# Substitutions in a nanobody against a core-binding domain protein

The target was a core-binding (CB) domain-containing protein from Planctomycetia.

Target sequence: MLAESPVHHSSVSDQLDLEILLGMYLQLLRRKGHKRTTLRHRSEQIMIFIHWAAGHSVTGSDQIDAVTLADFRTHLGNKTDRAGYRWNPTMQRRTLNCVSNWLSWMLQDEWLPGTATDALKALR

Starting nanobody, numbered sequentially rather than by an antibody scheme: EVQLVESGGGLVQPGGSLRLSCVGSGRTFSKGSMGWYRQAPGQEPEFLARIFVWIPPYYADSVKGRFTISRDLAKSTVYLQMDYLKPEDTAVYYCNAFIVADAEFAWGQGTQVTVSS

Predicted complex (target, then binder):
Amino acid sequence: MLAESPVHHSSVSDQLDLEILLGMYLQLLRRKGHKRTTLRHRSEQIMIFIHWAAGHSVTGSDQIDAVTLADFRTHLGNKTDRAGYRWNPTMQRRTLNCVSNWLSWMLQDEWLPGTATDALKALR
Amino acid sequence: EVQLVESGGGLVQPGGSLRLSCVGSGRTFSKGSMGWYRQAPGQEPEFLARIFVWIPPYYADSVKGRFTISRDLAKSTVYLQMDYLKPEDTAVYYCNAFIVADAEFAWGQGTQVTVSS
């Protein structure tokens, strides 16, 4: 489907609010001169959250709250690779920081409600 | 311009298997993640699986254990192996890719999968 391109009223575009916002954020970072490797890394770390959130019925920015973010932090702390090894603490913190920076940008540009300010503390 | 083309859809009986392919073309050599989604008529799109560059693939719970994502970087192709298909897997399947050079996501046009006796 390319509903986002020719017909933006389709259900695909509605489901992908967080992916659209990620794209906007990465475009901003690109315009600020961030390197391609940085963009790739940030995209992968933030997509972990987006896909996890979708599995928990959180697909729009207005659905992100402190419970969601605390649950995500717990998810990362328990996450393992296919071989059963836990993600090391550096990777967990790097992912949390990437998600936090993205959400802070969303708050500044009013893509998150002001009530989400306390929710961001859950990623600390 | 980046173009993604899905193929491999079709009609299959319940319990059957299909392998979908998504080929990038043009200036599409993607060094970013690639993923699969599906959408049935009147429903929201559903994320299925994503293959990353540096971290393990991620699967939605609804398909974990039945679907496997893989890719061949030399051919700019991502695959979705779908086993033990059920009628509820009937949908149009879409691939997407993060195009690092443009900091954008590109989407394919979709391929129909129909699971019916």

Every structure and binding outcome here came from computation, not from measurement.

Variant 1. K31F+V100I changed the binder's Lys31 in CDR1, which grazed target Arg40, and Val100 in CDR3, which lay against target Arg36 and Arg40. Predicted affinity fell sharply, and the starting design remained the running best. The model could not place the variant reliably. Extra hydrophobic bulk may have suited this charged patch poorly, but there were no dependable contacts to confirm that.

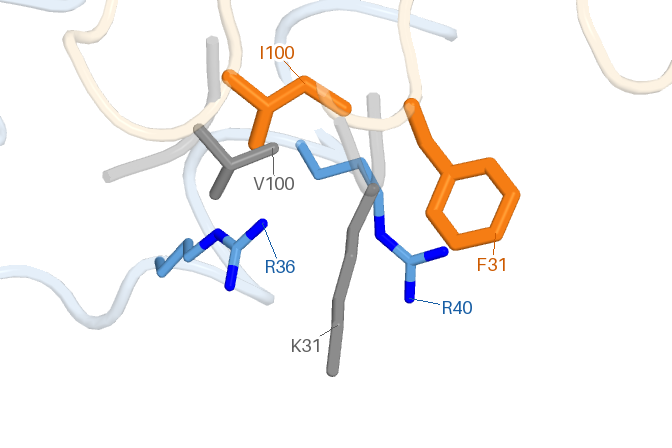
K31F+V100I near target Arg36 and Arg40, with old side chains gray, new ones orange and target residues blue. These views use one predicted model apiece and draw its polar contacts as dashes; the text goes by what most predictions agree on, which may be fewer bonds.

Variant 2. Y58R+F98L replaced two aromatics: Tyr58 in CDR2, which rested on target His51 and Trp52, and Phe98 in CDR3, which met target Leu26 and Ser43. Predicted binding was greatly reduced. No trustworthy complex emerged. Both substitutions removed a flat packing surface, a plausible cost that could not be assigned to either alone.

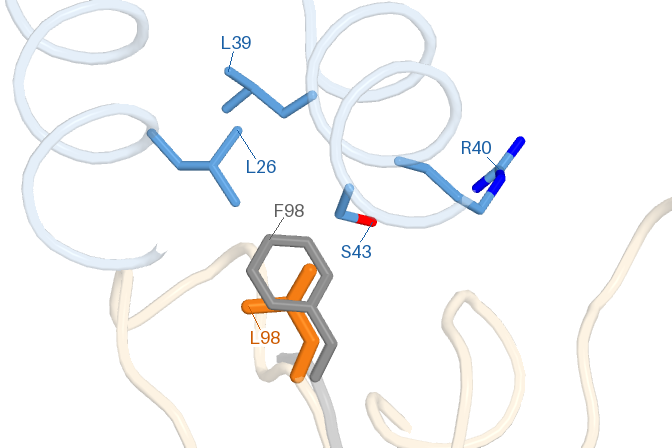
F98L, overlaid on the earlier pose, with target Leu26, Leu39, Arg40 and Ser43.

Variant 3. K31G+V100R removed the lysine side chain that brushed target Arg40 and put arginine where valine had touched target Arg36 and Arg40. By the model, this variant was far less likely to bind. Its placement was uncertain, perhaps because Arg100 brought a positive charge toward a surface that was already positive.

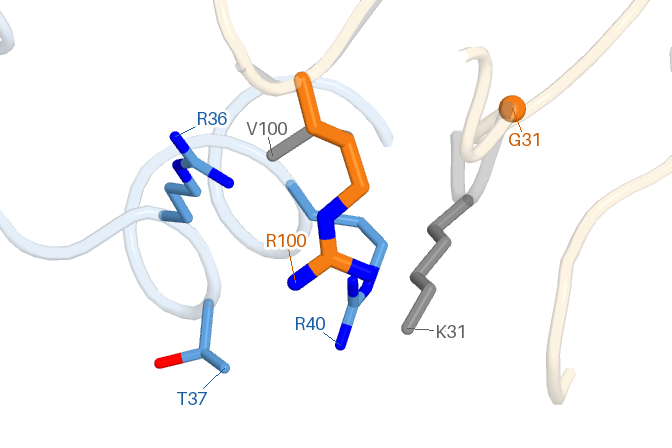
K31G+V100R, overlaid on the earlier pose, near target Arg36, Thr37 and Arg40.

Variant 4. R50Y+F105L altered Arg50 in CDR2, which touched target Met47 and His51 and hydrogen-bonded to the histidine, and Phe105 in CDR3, which contacted target Leu22 and Met47. There was a large fall in predicted affinity. The model settled on no clear arrangement. Tyrosine may have failed to reproduce arginine's flexible reach, or leucine may have covered the hydrophobic patch less fully.

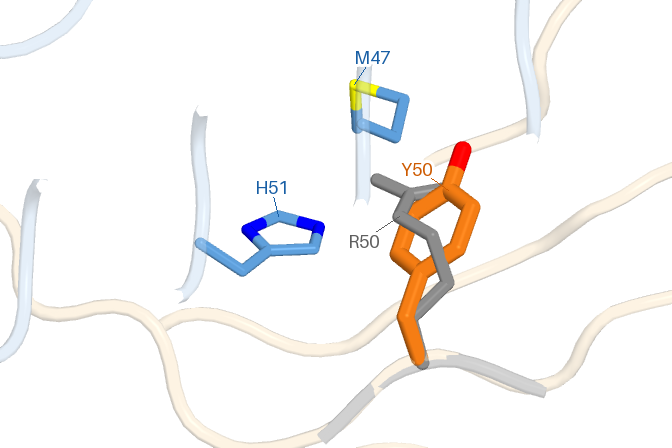
R50Y, overlaid on the earlier pose, beside target Met47 and His51.

Variant 5. K31R+F105Y kept the positive charge that skimmed target Arg40 and added a hydroxyl to the ring lying against target Leu22 and Met47. Predicted binding was much reduced. The docking was unreliable, leaving no contacts to explain so large an effect from conservative substitutions. One possibility was that the hydroxyl was costly to bury among nonpolar groups.

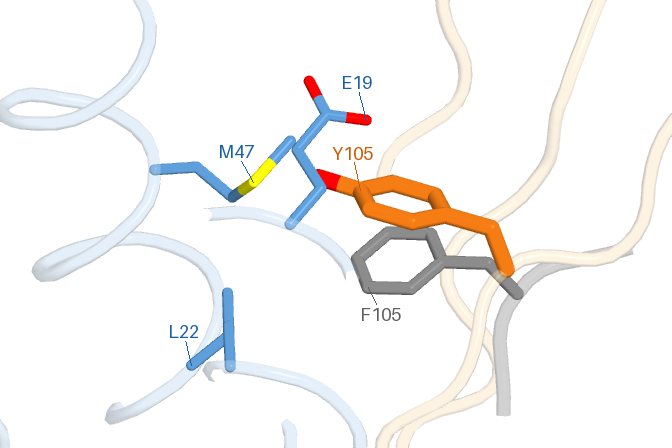
F105Y, overlaid on the earlier pose, with target Glu19, Leu22 and Met47.

Variant 6. W54D+I55G changed neighbors in CDR2. Trp54 had leaned on target Arg40 and His41, with a backbone hydrogen bond to target Glu44, while Ile55 had touched target Ile48. Predicted affinity dropped steeply. No convincing binding mode remained. The pair probably stripped away too much nonpolar surface, and Asp54 may also have been repelled by target Glu44.

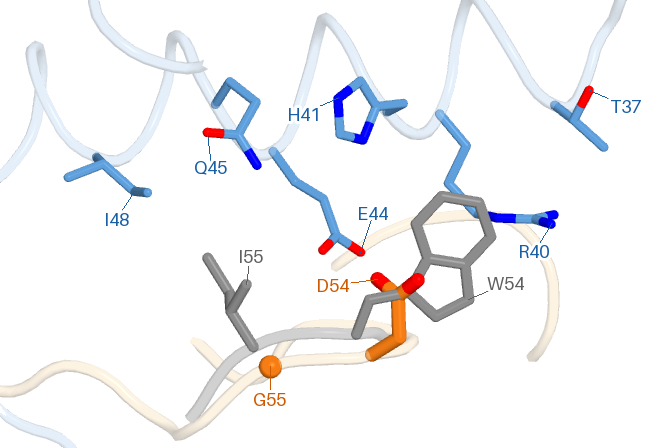
W54D+I55G, overlaid on the earlier pose, near target Arg40, His41, Glu44 and Ile48.

Variant 7. K31G+V100D again removed Lys31's light touch on target Arg40, and put aspartate in place of the valine beside target Arg36 and Arg40. Predicted affinity rose greatly, making this the running best. Asp100 formed a salt bridge with target Arg40, while Gly31 made no steady contact. In the framework, binder Gln39 and Glu44 gained hydrogen bonds to target His8 and Ser10, respectively, although CDR2 lost some packing against target Met47 and Arg40. Variant 3 differed only in having arginine at position 100, so charge complementarity there was the likely explanation. Glycine's own contribution was not isolated.

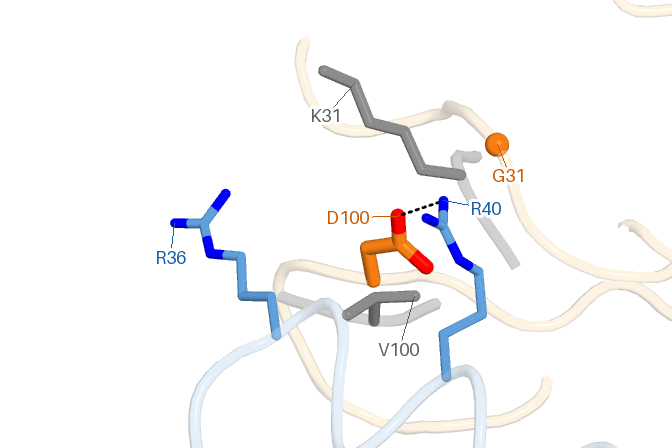
K31G+V100D near target Arg36 and Arg40.

Variant 8. F98I+F105N was built on variant 7, where Phe98 nestled among target Leu26, Leu39, Arg40 and Ser43, and Phe105 covered target Leu22 and Met47. The model judged it much less likely to bind. It had no well-defined position on the target. A branched isoleucine and a small polar asparagine probably could not supply the broad nonpolar faces of the two rings.

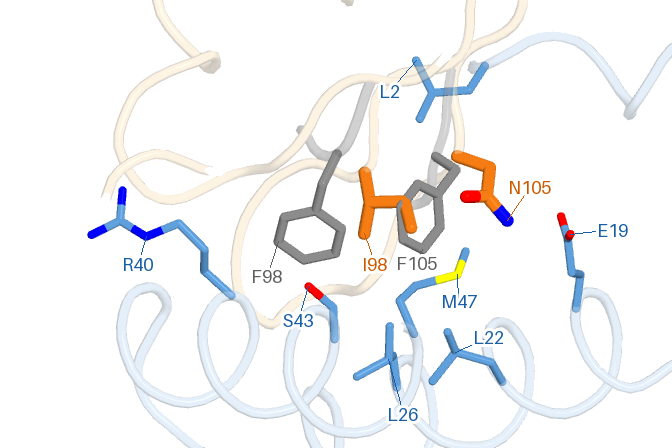
F98I+F105N, overlaid on the earlier pose, with target Leu22, Leu26, Arg40, Ser43 and Met47.

Variant 9. F52S+D102Y replaced Phe52 in CDR2, which lay against target Glu44, and Asp102 in CDR3, whose backbone hydrogen-bonded to target Gln27. Predicted binding was reduced by a wide margin. The nanobody docked differently: Ser52 hydrogen-bonded to target Glu19, while Tyr102 touched target Arg36 and bonded through its backbone to target Arg30. Losing the Phe52 ring may have loosened the original arrangement, though tyrosine could also have contributed.

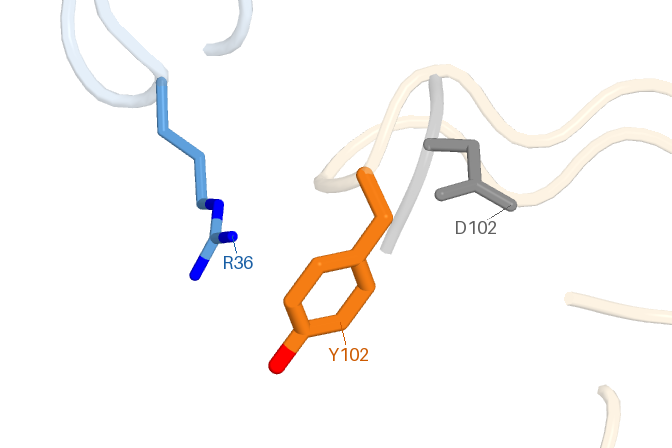
D102Y beside target Arg36, with the earlier binder overlaid on the new pose.

Variant 10. P56E+F98W changed Pro56 in CDR2, which contacted target Asp81 and Arg82, and enlarged the ring sitting among target Leu26, Leu39, Arg40 and Ser43. Predicted binding was improved, and this became the running best. Glu56 hydrogen-bonded to target Trp87, and Trp98 kept phenylalanine's partners, plausibly filling the space between them better. Binder Ser33 gained a backbone hydrogen bond to target Glu44, Arg50 regained target Met47, and Phe52 reached target Ile48, while Phe105 lost target Leu22. Either substitution, or both, could have produced the gain.

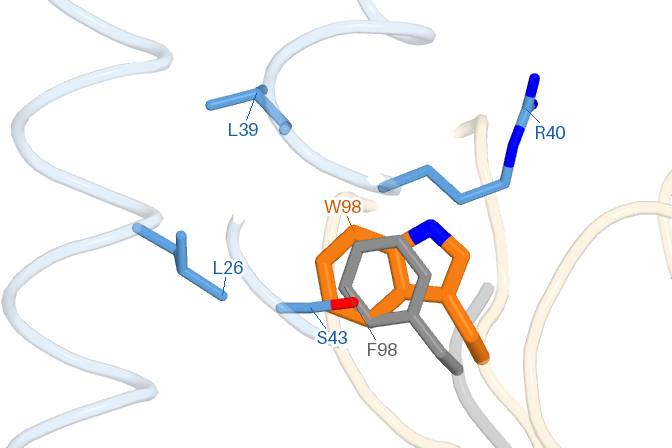
F98W among target Leu26, Leu39, Arg40 and Ser43.

Variant 11. V53L+D100G, built on variant 10, lengthened Val53 in CDR2, which touched target Glu44 and bonded to it through the backbone, and replaced the aspartate paired with target Arg40. Predicted affinity fell a long way. Leu53 kept the backbone bond and reached target Arg40, but Gly100 only grazed target Arg30, and binder Ser33 lost its hold on target Glu44. The missing salt bridge was the likeliest cause, although leucine was not tested alone.

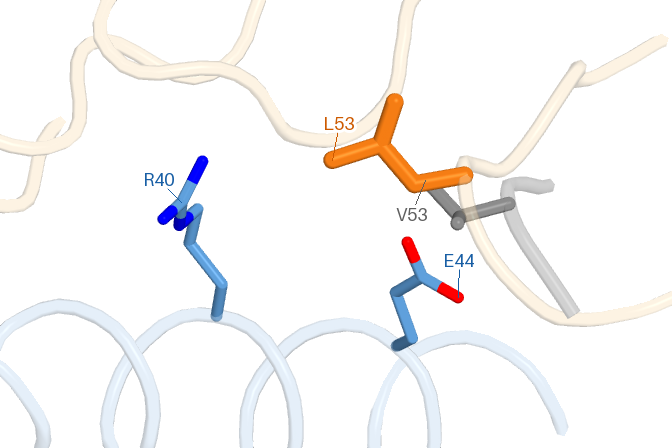
V53L beside target Arg40 and Glu44.

Variant 12. R50F+E56L put hydrophobic side chains in place of Arg50, which contacted target Met47 and hydrogen-bonded to target His51, and Glu56, which hydrogen-bonded to target Trp87. Binding became far less likely, by the model. No credible complex was found. Neither new side chain could make those hydrogen bonds, and, as in variant 4, a ring may have been a poor stand-in for Arg50.

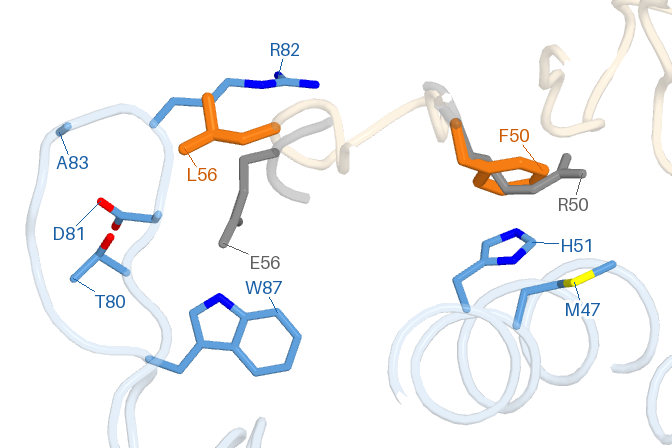
R50F+E56L, overlaid on the earlier pose, near target Met47, His51, Asp81 and Trp87.

Variant 13. F52V+Y58I exchanged two CDR2 aromatics for branched side chains. Phe52 had rested against target Glu44 and Ile48, and Tyr58 against target His51. The result was a large reduction in predicted binding. The variant's orientation was unresolved. Together with variants 2 and 9, this suggested that these rings supplied useful packing along the target helix.

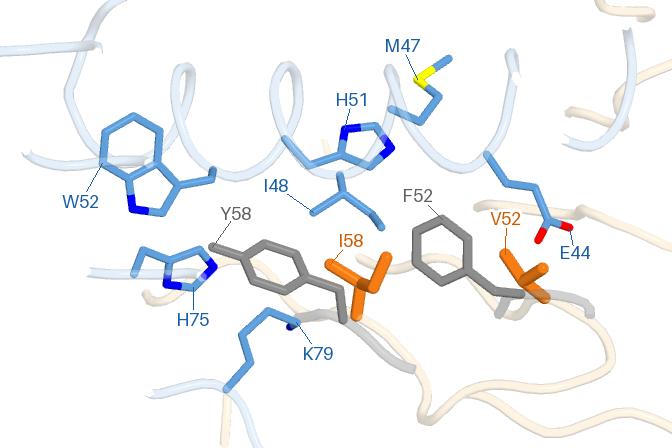
F52V+Y58I, overlaid on the earlier pose, with target Glu44, Ile48, His51 and Trp52.

Variant 14. I55L+Y58H reshaped Ile55, which touched target Ile48, Trp87 and Met91, and shrank the ring next to target His51. Predicted affinity fell markedly. The pose shifted: Leu55 kept target Ile48 and Trp87 but traded Met91 for Glu44, while His58 still met target His51. Binder Ser33 lost its contacts with target Glu44. The fit of CDR2 seemed sensitive to side-chain shape, though the responsible position was unclear.

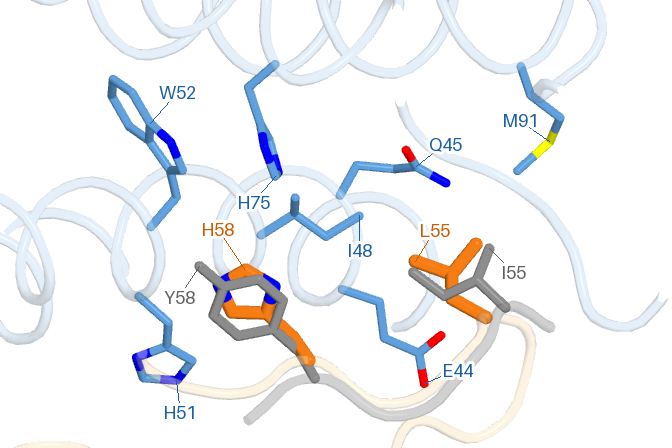
I55L+Y58H near target Glu44, Ile48, His51 and Met91.

Variant 15. E56N+D102F replaced two acidic residues: Glu56, hydrogen-bonded to target Trp87, and Asp102, whose backbone bonded to target Gln27 and Arg30. Predicted binding was essentially unchanged, so variant 10 stayed the running best. Asn56 bonded instead to the backbone of target Asp81, while Phe102 preserved the backbone bonds and touched target Leu2. Neither negative charge appeared essential, although opposing effects could have canceled.

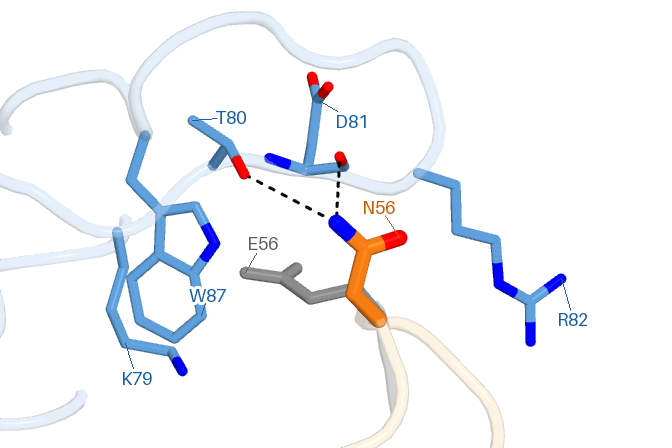
E56N near target Asp81, Arg82 and Trp87.

The best design overall was variant 10, carrying K31G+P56E+F98W+V100D. Its interface was modelled with confidence, and its predicted binding was greatly improved over the start.

Final sequence: EVQLVESGGGLVQPGGSLRLSCVGSGRTFSGGSMGWYRQAPGQEPEFLARIFVWIEPYYADSVKGRFTISRDLAKSTVYLQMDYLKPEDTAVYYCNAWIDADAEFAWGQGTQVTVSS

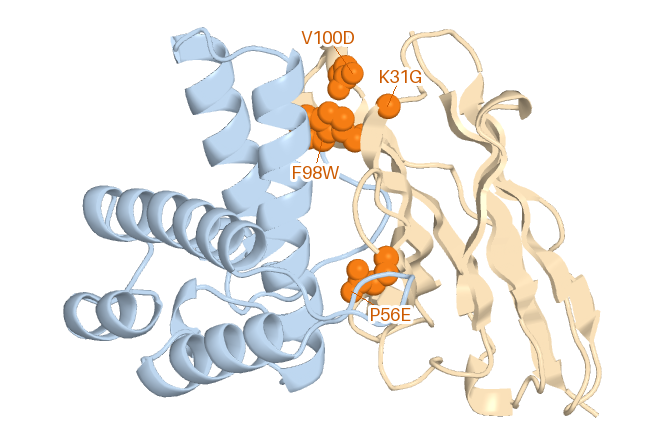
The final complex, with the target pale blue, the binder pale orange and side chains differing from the start as orange spheres.

The predictions most clearly favored a negative charge at binder position 100, paired with target Arg40. They also favored a large aromatic at 98, against target Leu26, Leu39, Arg40 and Ser43, and retention of Phe105 against target Met47. In CDR2, they favored keeping Arg50 and Tyr58 at target His51, Phe52 and Val53 at target Glu44, and Trp54 and Ile55 against target Ile48, Trp87 and Met91. Positions 56 and 102 looked more permissive, with a hydrogen-bonding side chain suiting 56 and the backbone doing the main work at 102. Glycine was acceptable at 31. Framework contacts with the target's N-terminal loop and Glu19 completed the modelled interface but were never varied.

The predictions argued against a positive charge at 100, smaller replacements for the interface aromatics, rings in place of Arg50, and polar groups at 105. Because every variant carried two substitutions, most of these single-position preferences remained inferences.